Antibody Fv substitutions against a Bacillaceae DUF1259 domain-containing protein

The surface that the binder covered on this DUF1259 domain-containing protein from Bacillaceae took in two helices, neighbouring loops and both ends of the chain. It combined a largely hydrophobic helical patch, edged by lysines, with several acidic side chains and a stretch of exposed C-terminal backbone.

Target sequence: MPRDIEVAVQGRPFKSETDMEIHFEAFHEDGTALNHAEIVLLPDEIPAFTLALGKNDIPISALHNHWLSAEPPIKYLHVQTVEKPESFAKRLAEALKVLRT

Starting antibody Fv: VH: EVQLQESGPSLVKPSQTLSLTCSVTGDSTRYYRTSWIRKFPGNKLEYMGYIRYSGSTYYHPSLKSRISITRDTSKNQYYLQLNSVTTEDTATYYCARRKLDYWGQGTSVTVSS VL: DIVLTQSPATLSVTPGDSVSLSCRASQSIGFFLHWYQQKSHESPRLLIKYAQLSMSGIPSRFSGSGSGTDFTLSINSVETEDFGMYFCQQSETEPHTFGGGTKLEIK

Backbone model:
């Protein structure tokens, strides 16, 4: 799902890796999977989103740049869990509400 | 550094259309919503509506038949139009950005004969 | 519409006192509650977003707490510049609504 933002890298439009990505893999017989997501954030969205993740018991696995020169200076936040995919998706959707524009 | 300035008439007659402009400076991005809020005599605040970066709008249901929020992104200006005003629309009108992080100074509007 | 009820309507204090302002929602709004200060002849200023997150530049004496339906803005050791109106606002459900305000005034 794309964010409603425009990004430039080195003065050029940049569209790759600006969408949220969600993956489910390594399924076990009990219905659990390794669930992981990458969420694109503006720097000033980090406090609200990390609070929302905490309220939904989703630990942060990484927070980093892909590009030092991106404008705006977007960040990439990763989460990962082992649980049923439906449970992960529901809890992540609740946390994503603070990013609604 | 973000600055917002409301402008428009301070006096409007009943049944006319109220038109206000919000001029935004110091904000180099367009991805934040711009909202209109009004404060009635007696300190009651009403969230009137907003326009997103995409151009989509939201309007308070009680105003939906009379309100229009538009923009000119090349001028970084945002417009409020409220039709068929009555004395009950007398208020101070504010524009705000970034989910109400930044507010304009407000413009006082009186609806009177 | 979600009704936000602020209490007390007026709070008279001496500088140095610590105070709590209440905001109660008519239904659960999770943590989607925000606090604003408005001094006489000024525009509202966002103090606290999402119940507990202080905005940059807000003095540490201001703090927010609560979730669901009951929320509190606390001011530890009120200073003379803190007098004015305080409003809560919810953003869980549209239309977004404001409380009626609490006036903080000098005793």

All structures and binding outcomes here were predicted by computation, and none came from an assay. Residues are numbered sequentially along each chain, without an antibody numbering scheme. Binder residues carry the label VH or VL, and unlabelled residues belong to the target. Each candidate was built from, and compared with, the best design at that point, called the parent sequence.

The first candidate was VH Y31V + VL F31Q + VL F32Y. VH Y31 had rested against I5 and L42, VL F31 against L51, A52, K55 and V98, and VL F32 against K97 and V98. Predicted binding was far weaker, and the candidate could not be placed reliably on the target. Removing aromatic rings from both chains may have cost too much hydrophobic contact.

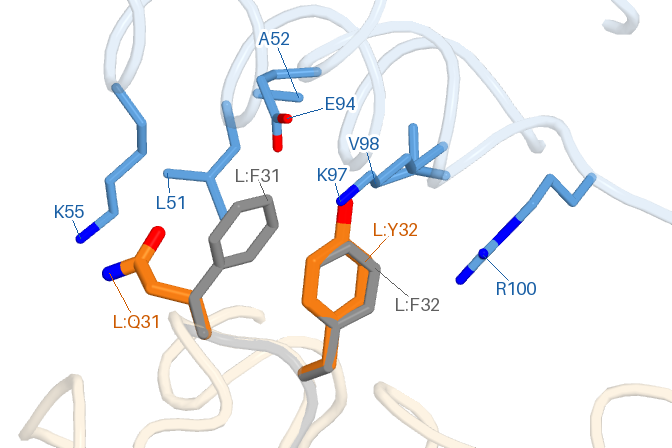
VL F31Q and VL F32Y are overlaid on the parent pose near L51, K55, K97 and V98, with old side chains in gray, new ones in orange and target residues in blue. Here and below, any dashes link polar atoms that lie close in one sampled model; the text counts only contacts that most of the models share.

VL F32N + VL Q52E replaced the ring beside K97 and V98 and a glutamine that lay against L51. This candidate was predicted to bind far worse than the parent sequence. Its position was uncertain, but a small, polar asparagine would plausibly cover V98 less well than phenylalanine.

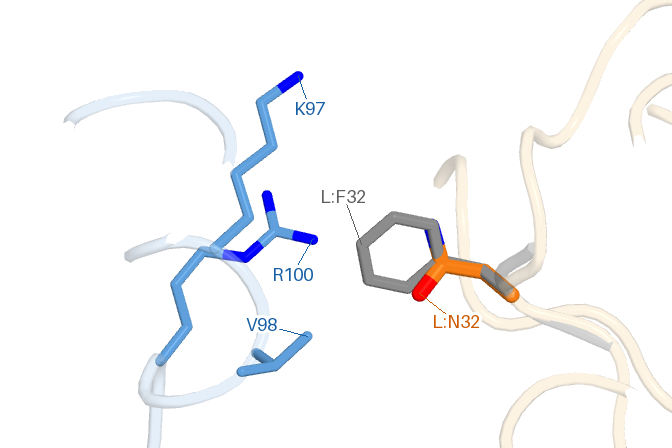
VL F32N is overlaid on the parent pose beside K97, V98 and R100.

In VH R30I + VH Y32V + VL L53F, the original residues had supplied, respectively, a salt bridge to E6, a hydrogen bond to D44 and nonpolar contact with P47, A48 and L51. The result was a far poorer predicted binder, with no dependable geometry. Neither new VH side chain could donate a hydrogen bond, which may have left two target carboxylates without partners.

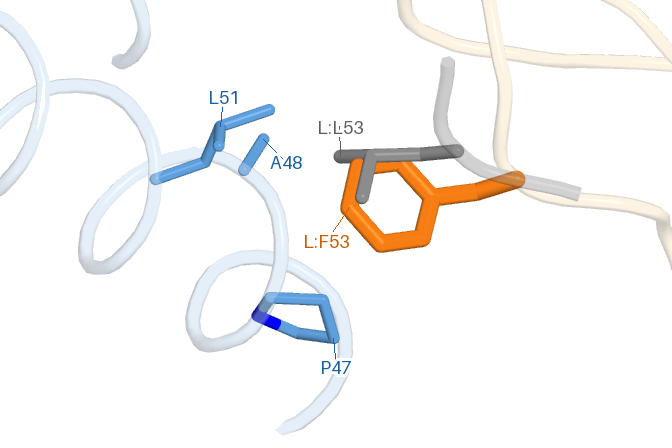
VL L53F is shown with P47, A48 and L51.

VH Y32K + VL L53M + VL E92D again changed the tyrosine bonded to D44 and the leucine over P47, A48 and L51, along with a glutamate that only grazed K97 and R100. It scored far below the parent sequence in predicted binding. Lysine could in principle pair with D44, but no trustworthy structure emerged to show whether it did.

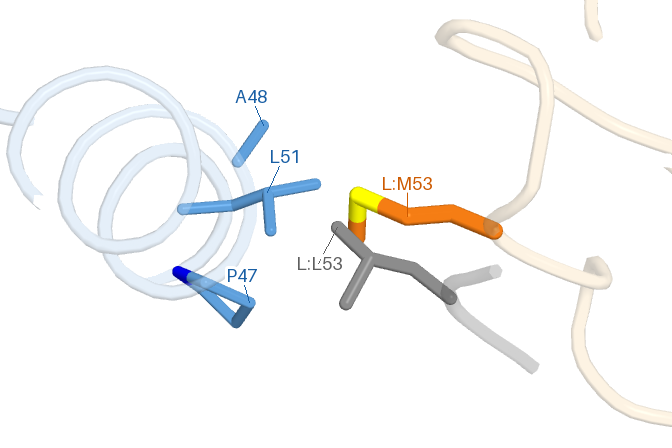
VL L53M appears beside P47, A48 and L51.

Next came VH S54R + VH R98K + VL F31N. The serine had made a backbone hydrogen bond with D4, the arginine had formed a salt bridge with D44, and the phenylalanine had spanned the helices at L51 and V98. Predicted binding was much weaker, and the placement was unresolved. Lysine kept the charge of VH R98, so its shorter reach, the bulk added at VH 54 or the missing VL ring could each have mattered.

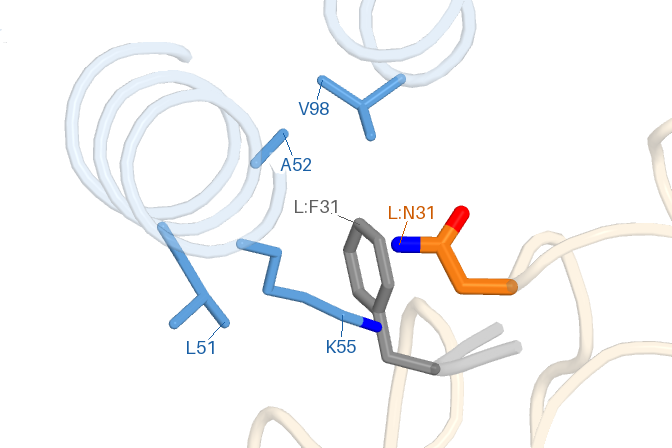
VL F31N is shown among L51, A52, K55 and V98.

VH Y32F + VL F32I altered the hydrogen-bond partner of D44 and the ring against K97 and V98. The pair was predicted to bind far worse and gave no reliable complex. Both substitutions were chemically modest, which suggested that the tyrosine hydroxyl, the flat shape of VL F32, or both were important.

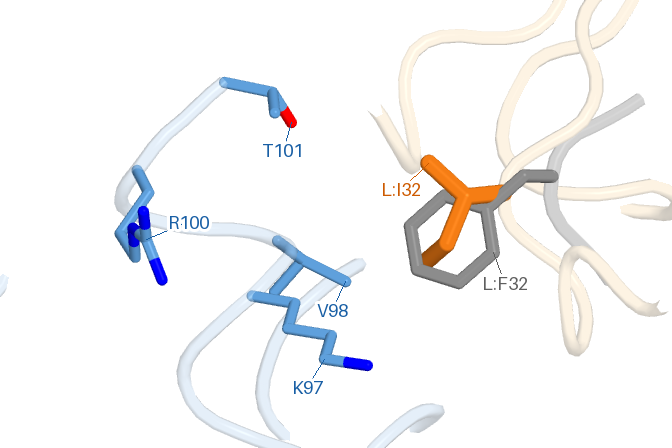
VL F32I is shown with K97, V98, R100 and T101.

VH Y31K + VH Y53L + VL F32Y involved three aromatics. The first had touched I5 and L42, the second had leaned on E6 and hydrogen-bonded to it, and the third had covered K97 and V98. The candidate was a poorer predicted binder. Its contacts could not be read with confidence, though the loss of both VH rings may have loosened the hold on the target's N-terminal segment.

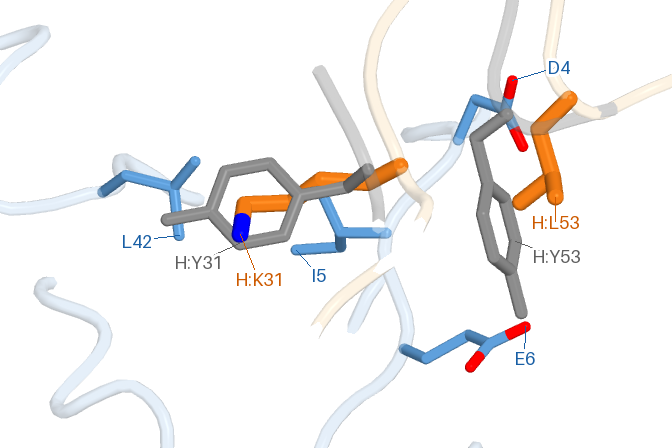
VH Y31K and VH Y53L appear with D4, I5, E6 and L42.

VH Y31H + VL F31P exchanged the tyrosine beside I5 and L42 and the phenylalanine over L51, A52, K55 and V98. Predicted binding was far weaker, with no settled orientation. Histidine is smaller than tyrosine, and proline may have distorted the first VL binding loop as well as removing its aromatic contact.

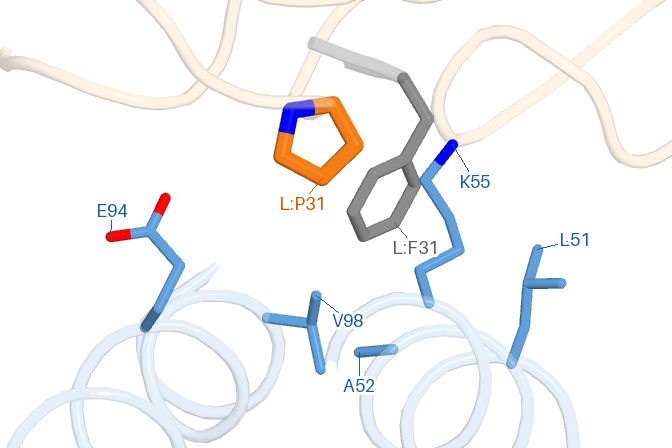
VL F31P is shown near L51, A52, K55, E94 and V98.

VH Y32S + VL F31Q put polar side chains in place of the tyrosine bonded to D44 and the ring spanning the helices. It was predicted to bind much worse, and its fit remained undefined. Serine may have been too short to bring its hydroxyl to D44, while glutamine probably suited L51 and V98 poorly.

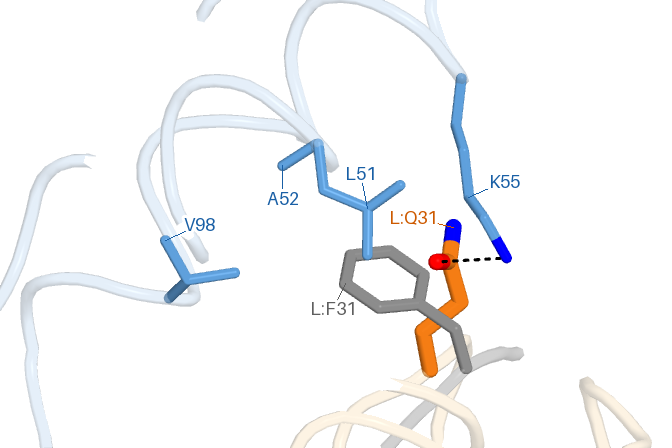
VL F31Q is shown with L51, A52, K55 and V98.

In VH R52Y + VL Q52Y, the arginine had lain against T101 and hydrogen-bonded to its backbone, and the glutamine had contacted L51. The candidate scored far below the parent sequence in predicted binding. Two rigid rings may have been hard to fit where flexible side chains had been, although there was no dependable structure to confirm this.

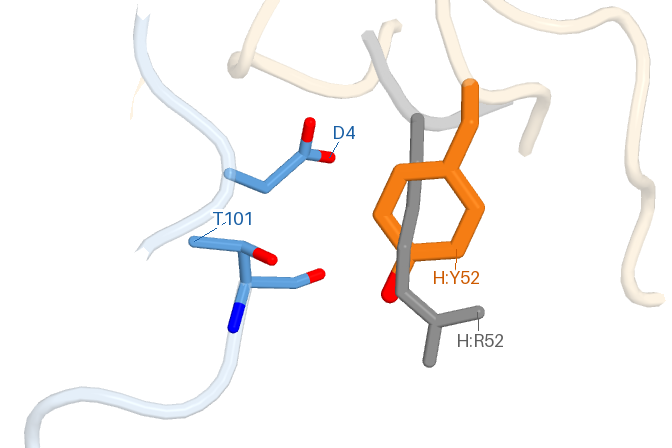
VH R52Y is overlaid on the parent pose near D4 and T101.

VL F31E + VL S91I changed the ring over L51, A52, K55 and V98 and a serine in marginal contact with R100. It was a far poorer predicted binder and could not be positioned with confidence. Any attraction between the glutamate and K55 was apparently outweighed, perhaps by the cost of putting a charge on nonpolar surface or by the added isoleucine.

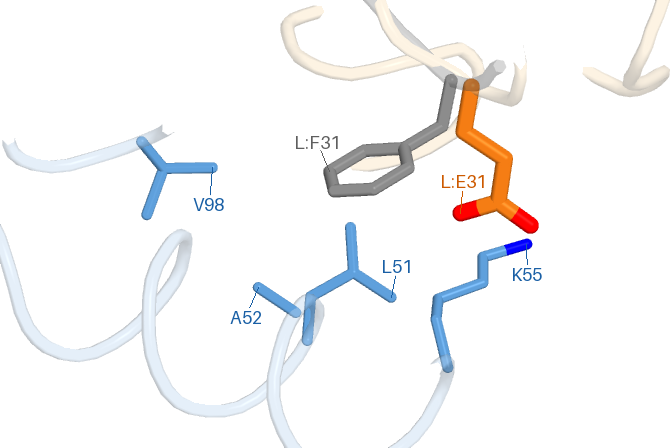
VL F31E is overlaid on the parent pose beside L51, A52, K55 and V98.

VH Y53N + VH K99F + VL Q52M replaced the tyrosine at E6, a lysine that hydrogen-bonded to the backbone of V98 and R100, and the glutamine at L51. Predicted binding was far weaker, and the new contacts were indeterminate. Lysine suits the free carbonyls at the end of a helix, and phenylalanine's inability to bond with them was one plausible cause.

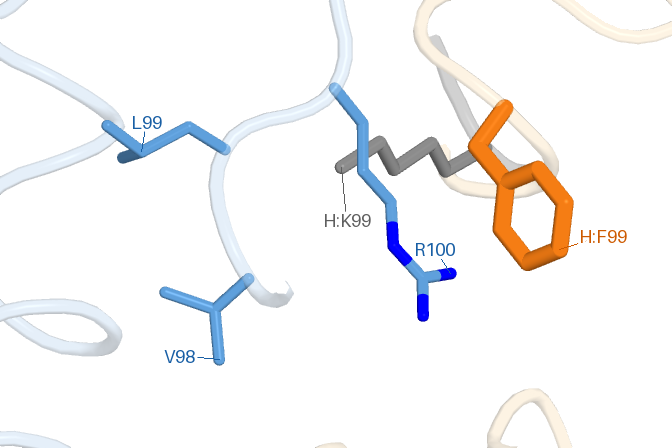
VH K99F is shown with V98, L99 and R100.

VH K99M + VL Y50M changed the same backbone-binding lysine and a tyrosine seated against A48 and V98. This candidate was predicted to bind far worse, without a clear binding mode. Methionine has roughly the length of lysine but no charged tip, and it lacks the flat face of tyrosine, so either loss could have contributed.

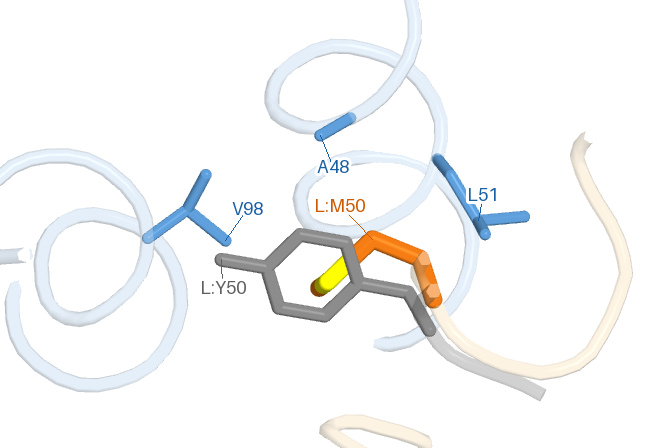
VL Y50M appears beside A48, L51 and V98.

In VH R30H + VL S91W, the arginine had been paired with E6 and the serine had only brushed R100. Predicted binding was weaker than for the parent sequence. The arrangement was uncertain, but the shorter, mostly neutral histidine was unlikely to keep the salt bridge, and tryptophan may have crowded the target's C-terminus.

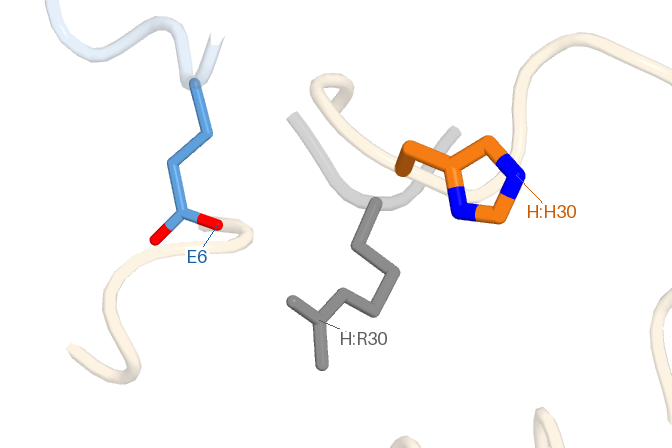
VH R30H is shown with E6.

VH Y53N + VL Y50F + VL Q52E replaced the tyrosine bonded to E6, the tyrosine against A48 and V98, and the glutamine on L51. The candidate was predicted to bind better and became the parent sequence, carrying all three substitutions forward. VH N53 made a backbone hydrogen bond with D4, VL F50 preserved the contacts with A48 and V98, and VL E52 stayed against L51 while adding a salt bridge to K55. Elsewhere, VH K99 lost its bond to the R100 backbone.

A new charge pair at the rim of an intact hydrophobic patch was a plausible source of the gain, although no substitution was tested alone. VL Q52E and VH Y53N had each appeared in a far poorer predicted binder, the former alongside loss of VL F32 and the latter alongside loss of VH K99. Those earlier results may therefore have owed more to the accompanying substitutions.

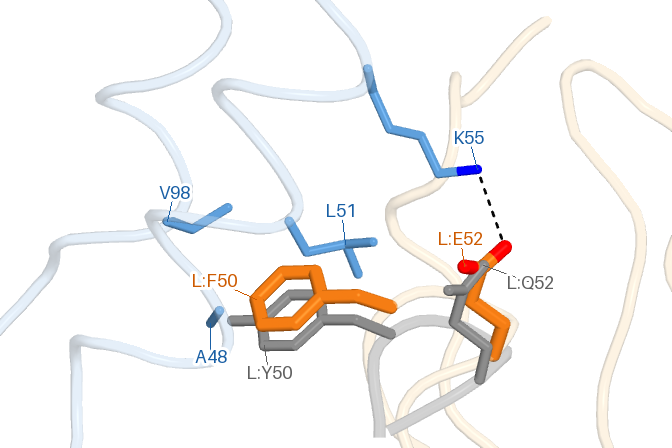
VL Y50F and VL Q52E are shown with A48, L51, K55 and V98.

VH N53R + VH K99P + VL F31L followed. In the new parent sequence, the asparagine had its backbone bond with D4, the lysine lay against R100, and the phenylalanine touched A52, K55 and V98. The candidate was predicted to bind worse. VH R53 stretched along D4, I5 and E6 and formed a salt bridge with E6, but VH P99 only skimmed T101 and VL L31 reached just K55. The contact of VH Y31 with I5 and the salt bridge from VH R98 to D44 also disappeared. The local gain apparently could not offset losses across the interface.

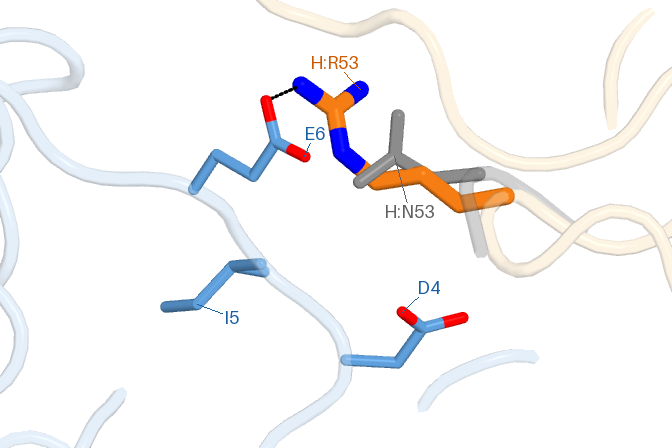
VH N53R is shown beside D4, I5 and E6.

VH R33E + VH D101A changed two charged residues. VH R33 had bonded to the T101 backbone in the starting design but made only glancing contact with R100 and T101 in the parent sequence, while VH D101 had no consistent target contact. Predicted binding was far stronger, and both substitutions entered the parent sequence. VH E33 settled against T101, as did VH Y50. VH K99 regained its hydrogen bond to the R100 backbone, and VL E92 gained a backbone hydrogen bond with R100.

Most of the new contacts thus came from unchanged residues. Reversing the charge at VH 33 may have eased repulsion near R100 and let the target's tail sit closer, though no salt bridge from VH E33 appeared. VH D101A could also have helped by adjusting the loop that carries VH K99, and the two effects could not be separated.

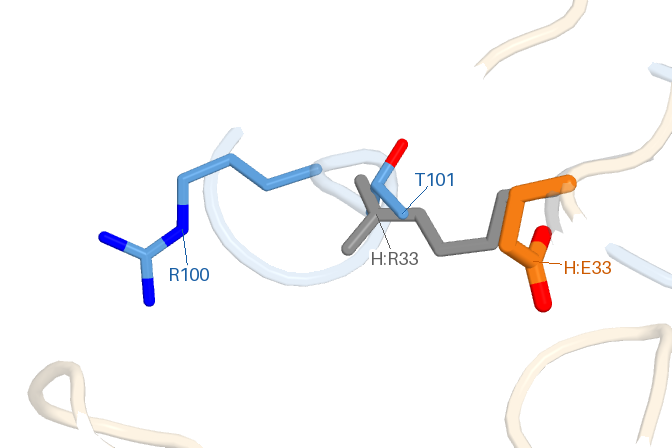
VH R33E is shown with R100 and T101.

In VH R30F + VH K99D, the arginine had by now been resting against E6 with a hydrogen bond between their backbones, and the lysine had been bonded to the backbone of V98 and R100. The candidate scored far below the parent sequence in predicted binding, and the binder moved on the target. VH F30 found no lasting contact, while VH D99 ended up near D44 and VH E33 near D4, both pairings of like charge. VH Y31 lost I5 and its hydrogen bond to E71, and VH Y32 lost L42. New salt bridges from VH E33 to R100 and from VH R97 to D44 did not make up the difference. An acid in place of the carbonyl-binding lysine may have helped drive the shift.

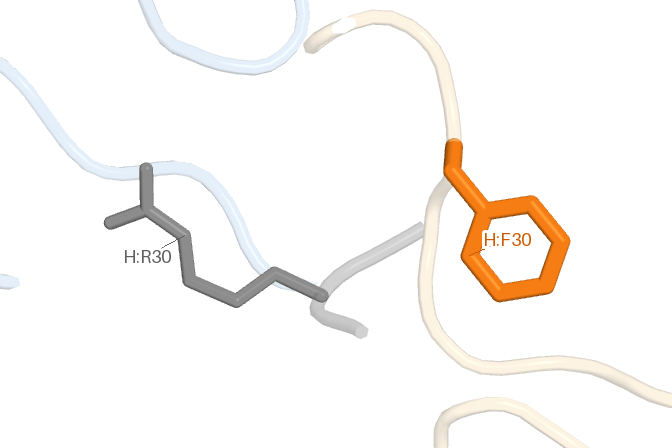
VH R30F is shown with the old binder overlaid on the new pose and no target residue near enough to draw.

The best design overall was the starting Fv with VH R33E + VH Y53N + VH D101A + VL Y50F + VL Q52E. It was predicted to bind far better than the start, and its interface was modelled with moderate confidence.

Final sequence: VH: EVQLQESGPSLVKPSQTLSLTCSVTGDSTRYYETSWIRKFPGNKLEYMGYIRNSGSTYYHPSLKSRISITRDTSKNQYYLQLNSVTTEDTATYYCARRKLAYWGQGTSVTVSS VL: DIVLTQSPATLSVTPGDSVSLSCRASQSIGFFLHWYQQKSHESPRLLIKFAELSMSGIPSRFSGSGSGTDFTLSINSVETEDFGMYFCQQSETEPHTFGGGTKLEIK

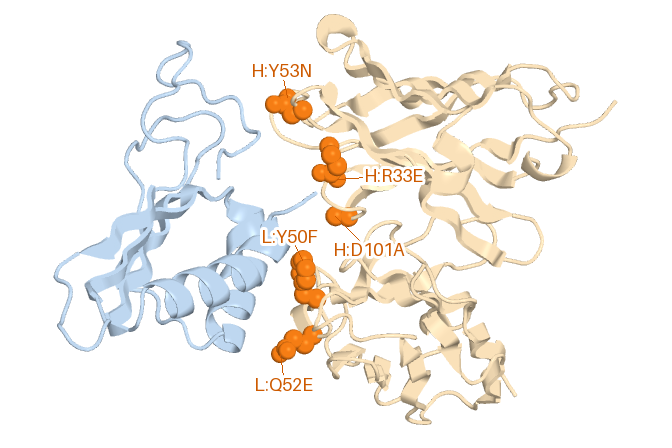
The whole final complex is shown with the target in pale blue, the binder in pale orange and the side chains that differ from the start as orange spheres.

On this target, the predictions favored hydrophobic cover for the helical patch: phenylalanines at VL 31, VL 32 and VL 50 around V98, and leucine at VL 53 over P47, A48 and L51. Acidic side chains suited the bordering lysines, with VL E52 paired to K55 and VL E92 to K97. The target's acidic residues were best met by hydrogen-bond donors, with VH Y32 and VH R98 at D44, VH N53 and the VH S54 backbone at D4, and VH Y31 at E71, where its ring also covered I5, L42 and P72. At the C-terminus, the favored arrangement had lysine at VH 99 bonded to the backbone, and glutamate at VH 33 against T101 in combination with alanine at VH 101.

The predictions disfavored every candidate that replaced VH R30, VH Y31, VH Y32, VH K99, VL F31 or VL F32, although substitutions always came in groups and the evidence for any one position is indirect. They argue for keeping those residues, for avoiding polar or smaller replacements of the rings around V98, and for keeping acidic side chains away from D4 and D44 while matching charges at the edge of the site.